# Side-chain requirements of a minibinder against an Acuticoccus pyrophosphokinase

## The target and its site

The target is 2-amino-4-hydroxy-6-hydroxymethyldihydropteridine pyrophosphokinase from Acuticoccus, an enzyme of folate biosynthesis.

Target sequence: MPCPARAYLALGSNLGDRDALLDGAIARLDAHPDIAVVERSSRHETPALLPEGAPPDWDIPYLNQVISIDTTCAPAVLLAATQQIEADLGRRAAPRWAPRYIDIDILAYGDRVIQAPGIEIPHAGVPSRLFVLAPWAEIAPHWRHPIDGRTVAELLAARST

The starting design is an 89-residue minibinder: MRVYRLRVPLRVLERSPRARALLRAAERYAERLERDRVARASLRLVLALESYVELTVAFVPDVPDEYAREYFRLKRGFRAAEAEEAAAQ

In silico complex, binder last:
């Protein structure tokens, strides 16, 4: 039995019953034999990013949340588990920018740095995305990016200036 | 604070001798956590549309990893018992 690692996941939805989909994702993660959900941020609503000329009915706000987990999954196994949960909750092939039932992204896995085909940890968007940083700061403001060197709180403050 | 919550459907405990043995192991684990002063732990029956037993473990800071590993051993066991019962219908 490996030692548990602390990981952070970003959850997002802008299709269907968004709260129910986030609840379902968290419940499925916590049901996984090698995952324990520890903390959850509040849910933050943000506008959809739409290209000019997008269908008006795609203009559905995202509901975003960050959670912490402890896991005995290796990083690749955790990624596979998150992808399976996305599929189980109705993720379908869709055009770029179309509404999404559920996205589950691995933000961080301990202090590991992994850059391999199909897996990038910490997530490439971490330094720049307010919809990730704001909820993350609620539960782990002191987490420090292993490459950038700044904490979540510092990254958030830099984006808010 | 690190709080783990493990729910086991009551129907699995009713149908699976393996799950009942794991429940006794979970009781011993909860007692050990409290005795060793590394966590508050409880086992509760929750009456709901689908009733379940819930193990809650709230660890103190800086707990040796072996206590968290035991939680995952129990969880793996319960999830395996649940899968066996679902397959047997």
């Amino acid at each position: 039995m490996p030692c548990p690692a602390r990981a952070y996941l970003a959850l997002g939805s802008n299709l269907g019953d968004r709260d129910a989909l986030l609840d379902g994702a968290i419940a499925r993660l916590d049901a996984h034999p090698d995952i324990a959900v520890v903390e959850r941020s509040s849910r933050h609503e943000t506008p959809a990013l739409l290209p000019e000329g997008a269908p008006p009915d795609w203009d559905i706000p995202y509901l975003n949340q960050v959670i912490s987990i402890d896991t005995t999954c290796a990083p690749a196994v955790l990624l596979a588990a998150t992808q399976q949960i996305e599929a189980d909750l109705g993720r379908r092939a869709a055009p770029r920018w179309a509404p999404r039932y559920i996205d589950i992204d691995i933000l961080a896995y301990g202090d590991r740095v992994i850059q391999a085909p199909g897996i990038e940890i910490p997530h490439a968007g971490v330094p720049s995305r307010l919809f990730v940083l704001a909820p993350w700061a609620e539960i782990a403001p002191h987490w420090r990016h292993p490459i950038d060197g700044r904490t979540v709180a510092e990254l958030l403050a830099a984006r808010s200036t | 604070m690190r709080v783990y919550r493990l729910r086991v459907p009551l129907r699995v405990l009713e149908r699976s001798p393996r799950a009942r043995a794991l429940l006794r192991a979970a009781e011993r684990y909860a007692e050990r956590l409290e005795r060793d002063r590394v966590a508050r732990a409880s086992l509760r029956l929750v009456l709901a549309l689908e009733s379940y037993v819930e193990l809650t473990v709230a660890f103190v800071p800086d707990v040796p990893d072996e206590y968290a590993r035991e939680y995952f051993r129990l969880k793996r066991g319960f999830r395996a018992a649940e899968a066996e019962e679902a397959a047997a219908q």

The site comprises the target's N-terminal loop (M1 to P4) and nearby R6, a stretch running from a helix through a loop into a strand (D30 to R40), the segment D70 to T72, and I139. The binder meets it mainly with helix 3 and strand 1.

All structures and outcomes here are computational predictions, untested by experiment. Each variant is made from, and compared with, the parent sequence, meaning the best design at that point.

## Helix 3 and the target's N-terminus

F72R replaces a binder phenylalanine that lies against target M1, P4, D34, I35, A36, D70 and T72. The predicted result is a large loss in affinity. The variant has no reliable placement on the target, probably because a flexible, charged side chain cannot reproduce the packing of the ring.

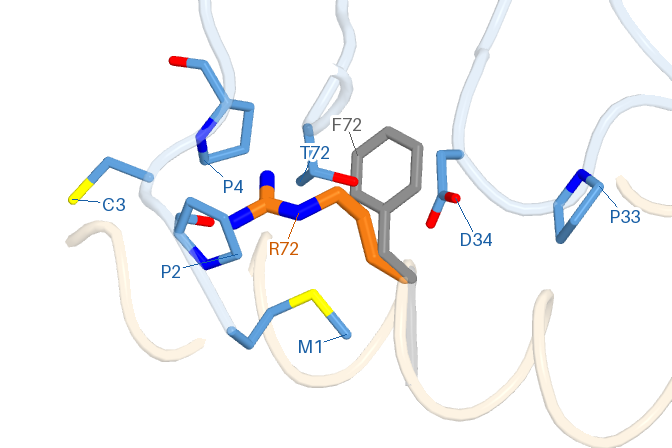
F72R is overlaid on the parent's pose, with the old side chain gray, the new one orange, and target residues including P4, D34 and T72 blue. These views use one predicted model apiece and draw its polar contacts as dashes; only those that persist from model to model count as bonds in the text.

R69V shortens a binder side chain that rests on target M1, P2 and C3. The prediction is a better binder than the parent sequence. V69 keeps M1 and C3 while giving up P2, and a compact, uncharged group plausibly suits these nonpolar, sulfur-containing residues better than arginine does. R69V is carried forward.

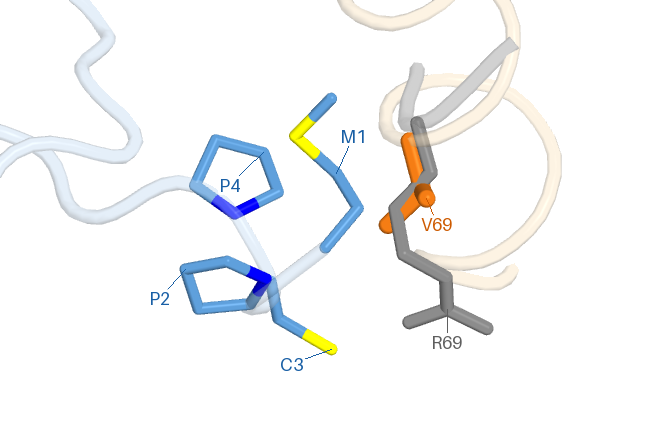
Binder edit R69V is shown beside target M1, P2, C3 and P4.

R73W puts a large aromatic group where the binder's arginine touches only target M1. This variant is predicted to keep about the same affinity. W73 also contacts M1, and binder R2 and Y4 gain packing against target V38. The ring apparently offers little that arginine does not, and the edit is not kept.

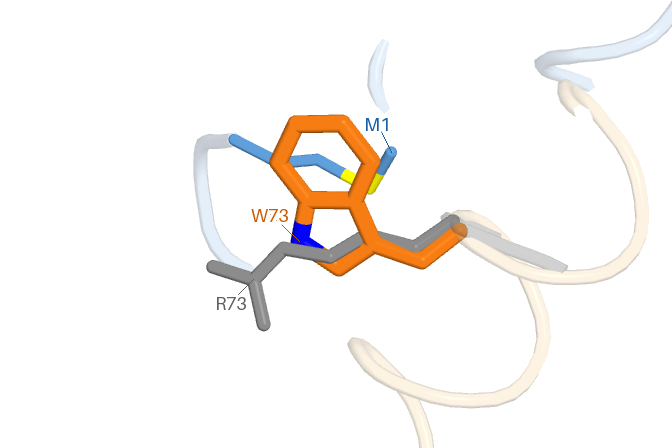
Binder edit R73W is shown with target M1.

V69E+R73E makes two binder positions acidic: V69, which contacts target M1 and C3, and R73, which contacts M1. A large drop in affinity is expected. Both glutamates retain those contacts, although binder F72 loses M1. Carboxylates may be poorly suited to a nonpolar patch near the acidic target D34, but the two edits cannot be separated.

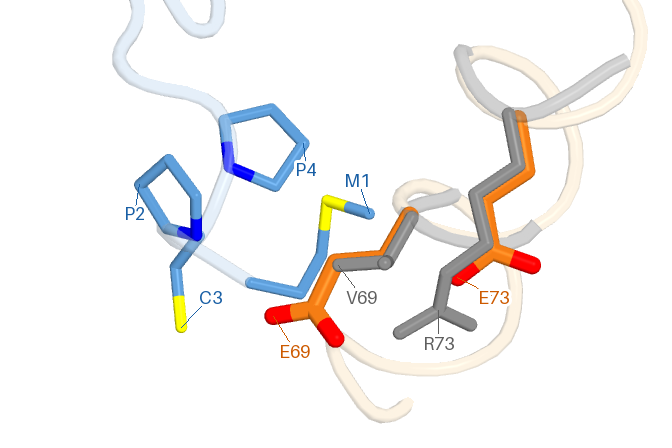
Binder edits V69E+R73E appear with target M1, P2, C3 and P4.

D65A+F72D trims the binder aspartate lying against target C3 and replaces the ring seated among target P4, I35, A36 and their neighbors. The computed outcome is a far poorer binder than the parent sequence, with no dependable bound arrangement. An aspartate near target D34 and D70 could add repulsion to the loss of packing, although D65A may also contribute.

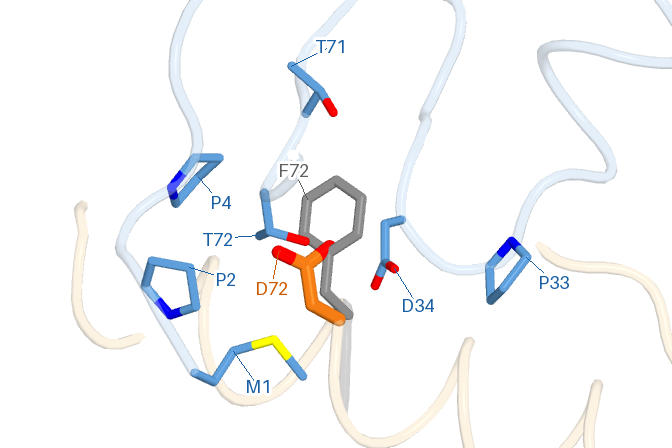
F72D is overlaid on the parent's pose among target residues including P4, D34, T71 and T72.

## Helix 3 and the loop around target D34

R76H changes a binder arginine that touches target M1 and forms a salt bridge with D34. The variant is predicted to lose affinity. H76 contacts target M1 and P33 and hydrogen-bonds to D34, while binder Y4 gains target V38 and binder R73 loses M1. A mostly neutral histidine probably replaces the charge pair only in part.

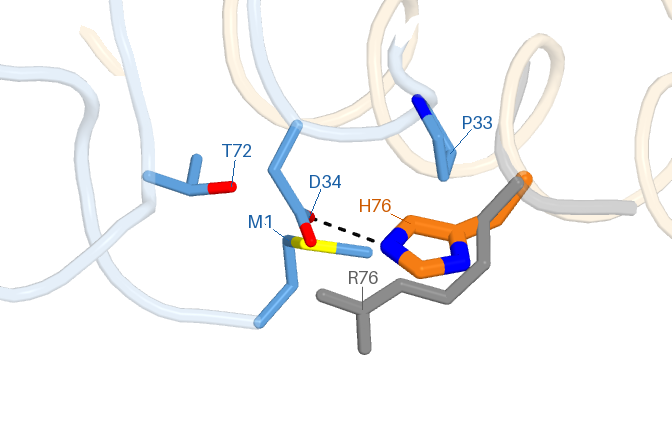
Binder edit R76H is shown with target M1, P33, D34 and T72.

R76S places a much shorter side chain at the same position, where arginine reaches target M1 and D34. Here the modelled loss in affinity is large. S76 only grazes target P33, and binder Y4 again gains target V38. The order of arginine, histidine and serine suggests that the position is valued for how well it engages D34.

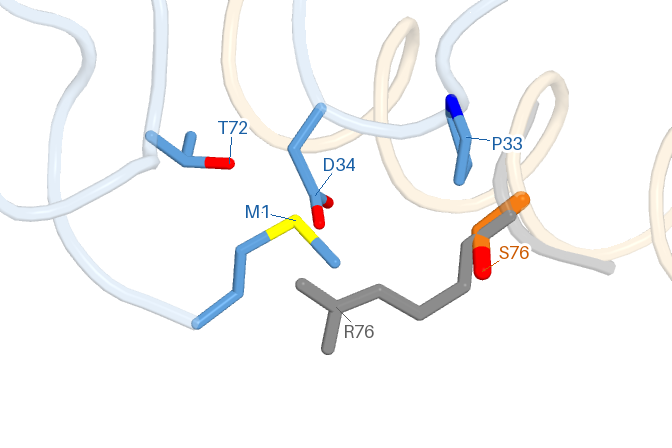
Binder edit R76S is shown with target M1, P33, D34 and T72.

F72Y+R76H adds a hydroxyl to the binder ring facing target I35 and A36, and exchanges the arginine paired with target D34. The result is expected to bind far less well than the parent sequence, and its position on the target is uncertain. Because R76H alone retains a defined interface, tyrosine is the likely source of the further damage, perhaps through crowding or burial of its hydroxyl.

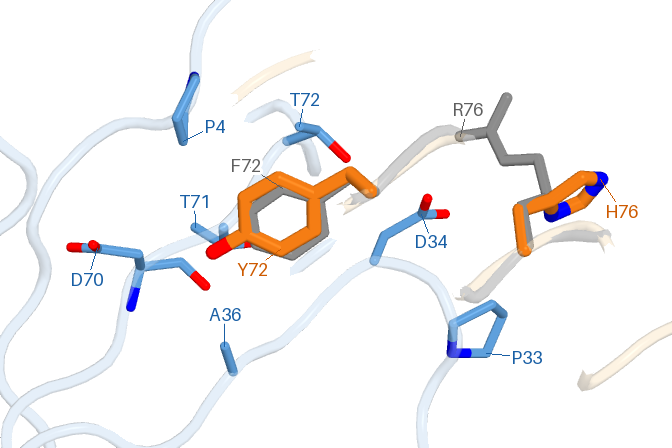
F72Y+R76H is overlaid on the parent's pose near target residues including P4, D34, A36 and D70.

V3L+K75R enlarges binder V3, which brushes target V37 and V38, and binder K75, which rests on target P33 and hydrogen-bonds to the backbone of D30, H32 and I35. This variant loses much of its predicted affinity.

L3 makes only slight contact with V38. R75 keeps the D30 and I35 bonds and adds a D30 salt bridge and packing on A36, but gives up H32 and P33. Among other shifts, binder R2 loses its salt bridge to target D70. Lysine's compact ammonium group may fit the clustered backbone carbonyls better than a broad guanidinium, though K75R is not tested alone.

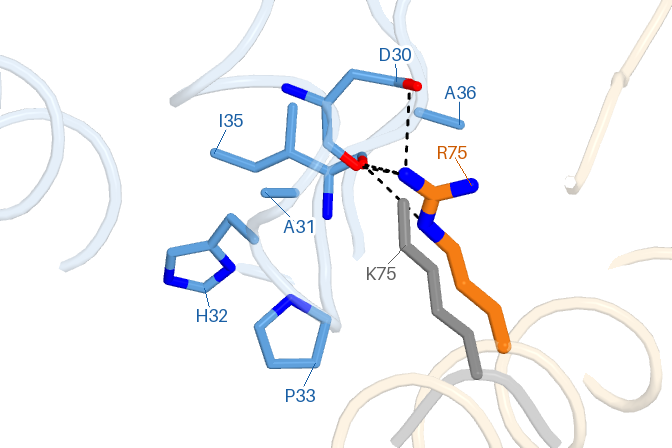
Binder edit K75R appears with target D30, A31, H32, P33, I35 and A36.

F72H substitutes a smaller, polar ring for the binder phenylalanine lying between target P4, the D34 to A36 stretch and D70. The prediction points to a steep fall in affinity. No trustworthy complex emerges, which suggests that aromatic character is insufficient without the size and hydrophobicity of phenylalanine.

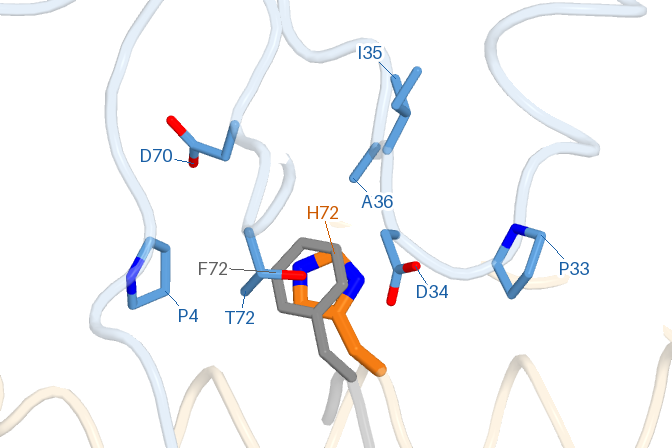
Binder edit F72H is shown among target residues including P4, I35, A36 and D70.

## Strand 1 and helix 3 around target A36

Y4F+R79S alters binder Y4, which contacts target A36 and hydrogen-bonds to D70, and binder R79, which lies on target P33 and bonds to the A31 backbone. The pair gives a far poorer predicted binder than the parent sequence, without a well-defined docking position. Phenylalanine lacks the hydroxyl and serine lacks arginine's reach, so either edit could be responsible.

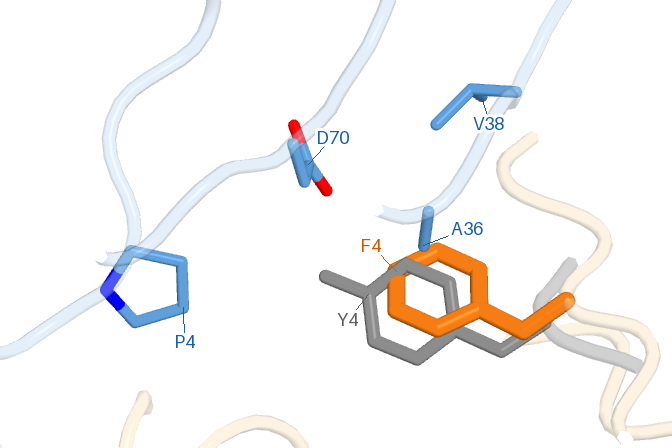
Binder edit Y4F is shown with target P4, A36, V38 and D70.

V69R+F72L restores arginine where the binder's valine meets target M1 and C3, and puts leucine in place of the ring against target P4, I35 and A36. The variant is computed to lose affinity heavily and cannot be placed with confidence. The starting design has a defined interface with R69, which implicates F72L. Leucine is hydrophobic but probably lacks the flat surface needed here.

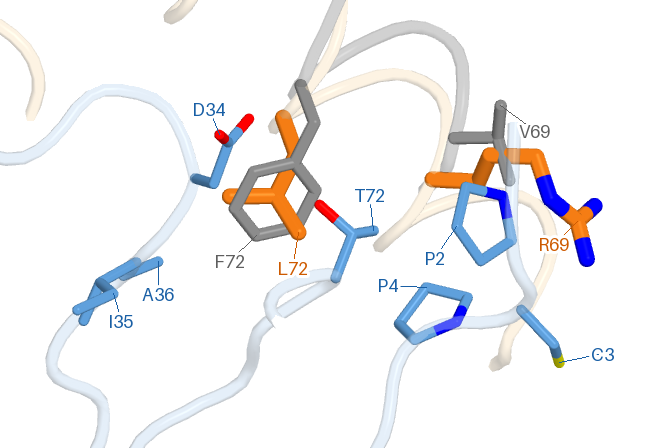
Binder edits V69R+F72L appear with target residues including C3, P4, I35 and A36.

Y71W+R73L changes binder Y71, in marginal contact with target A36, and binder R73, which leans on target M1. Affinity is expected to fall sharply. W71 finds no consistent partner and L73 keeps M1, while binder R2 loses its salt bridge to target D70 and binder V69 loses target C3. These indirect losses may reflect a shift in how the binder sits, caused by either edit.

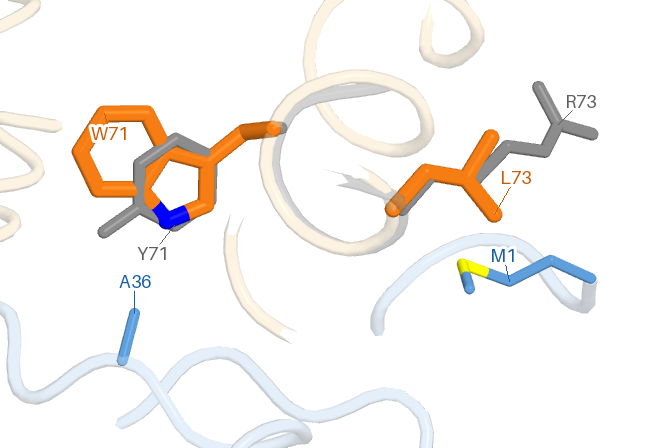
Binder edits Y71W+R73L are shown with target M1 and A36.

F72Y+R79M modifies the binder ring that touches target P4, A36 and D70, and removes the arginine contacting target P33 and the A31 backbone. Modelled binding is far weaker than for the parent sequence, and the bound geometry is unresolved. This agrees with the earlier tyrosine variant, although methionine's inability to donate the backbone hydrogen bond may also matter.

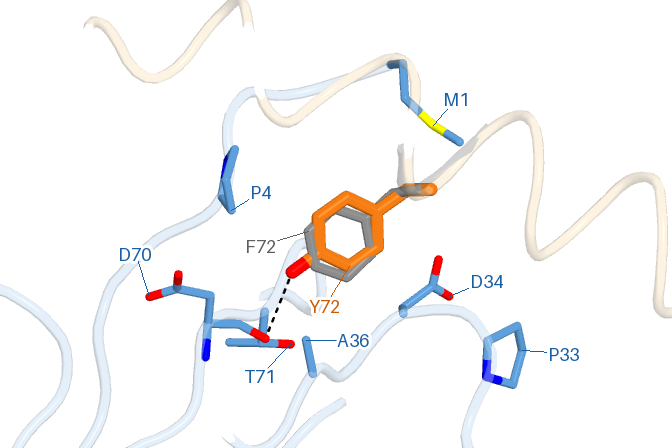
Binder edit F72Y appears among target residues including P4, D34, A36 and D70.

## The edges of the interface

R2A+R73L replaces two binder arginines: R2, which forms a salt bridge with target D70, and R73, which touches target M1. The variant shows a large predicted loss of affinity. A2 only skims target R6, V38 and D70, L73 stays on M1, and binder V69 loses target C3. The missing salt bridge is a plausible cause, but both variants containing R73L lose the C3 contact, so leucine may share responsibility.

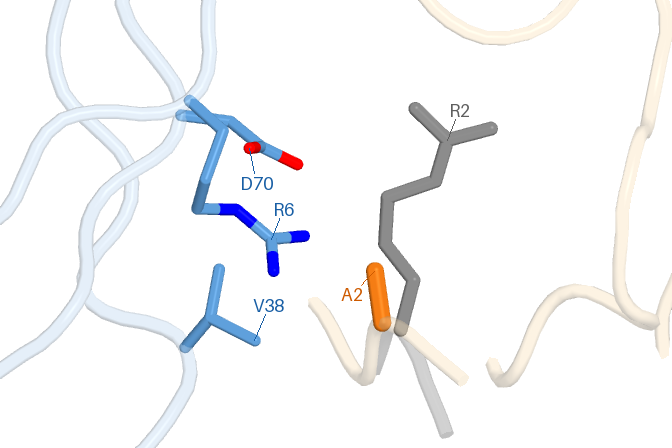
Binder edit R2A is shown with target R6, V38 and D70.

L33A+R79H shortens binder L33, a helix 2 residue with no persistent target contact, and exchanges the binder arginine that meets target P33 and the A31 backbone. The predicted result is a large gain in affinity.

H79 keeps P33 without the backbone bond, and binder A33 still has no regular partner on the target. Binder R2 trades its salt bridge with target D70 for one with E39 and packs against V38 and E39, while binder F72 loses target M1. A histidine ring may sit well on proline, or alanine may adjust the binder's internal packing, but the contacts do not settle which edit matters. Both are carried forward.

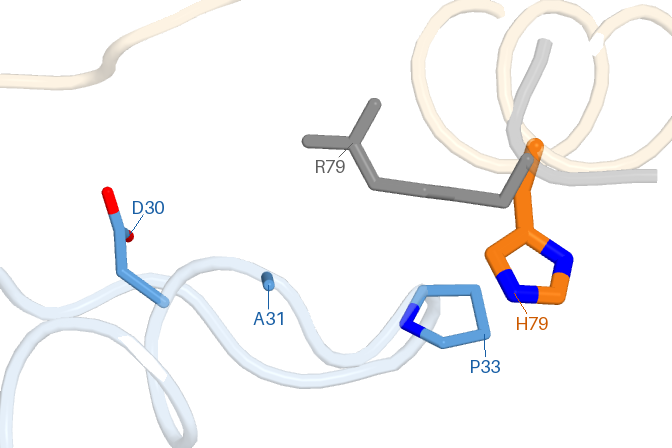
Binder edit R79H is shown with target D30, A31 and P33.

D62L+R73I introduces aliphatic side chains at binder D62, a loop residue forming a salt bridge with target R6, and binder R73, now only lightly touching target M1. The computed outcome is a much poorer binder than the parent sequence, with no reliable placement. Removing the charge partner of R6 is a reasonable explanation, although an effect of isoleucine on helix 3 cannot be excluded.

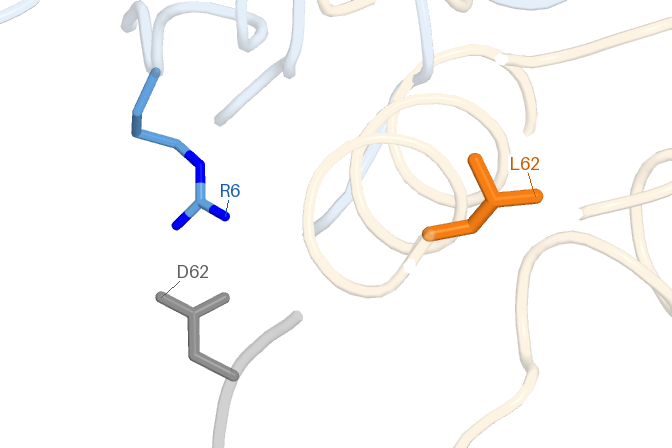
D62L is overlaid on the parent's pose beside target R6.

## The assembled interface

The best design overall carries L33A+R69V+R79H. Its interface is modelled with confidence, and it is predicted to bind far better than the starting design.

Final sequence: MRVYRLRVPLRVLERSPRARALLRAAERYAERAERDRVARASLRLVLALESYVELTVAFVPDVPDEYAVEYFRLKRGFHAAEAEEAAAQ

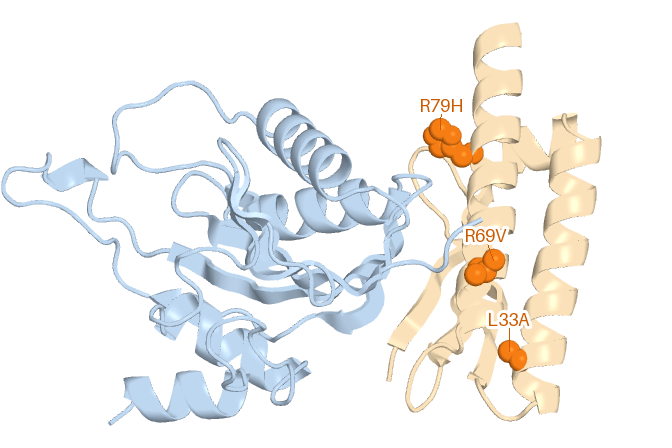
The final complex is shown with the target pale blue, the binder pale orange, and side chains that differ from the start as orange spheres.

The predictions favor a helix anchored by phenylalanine at binder position 72, seated among target P4, D34, I35, A36, D70 and T72. Around it they favor a compact nonpolar residue at 69 for target M1 and C3, and arginine at 76 for target D34. On the weaker evidence of paired edits, they also favor lysine at 75 for the backbone of target D30, H32 and I35, and histidine at 79 against target P33, accompanied by alanine at binder position 33.

Outside the helix, the favored design hydrogen-bonds binder V3 and R5 to the backbone of target V38 and V37, respectively. It also gives the target's charged residues polar partners: binder R2 for E39, binder Y4 for D70 and binder D62 for R6, although none is tested in isolation.

The predictions argue against charged, polar or aliphatic replacements for binder F72, against shorter, uncharged residues at 76, and against an acidic pair at 69 and 73. Added bulk at binder position 73 is tolerated as tryptophan but brings no predicted benefit.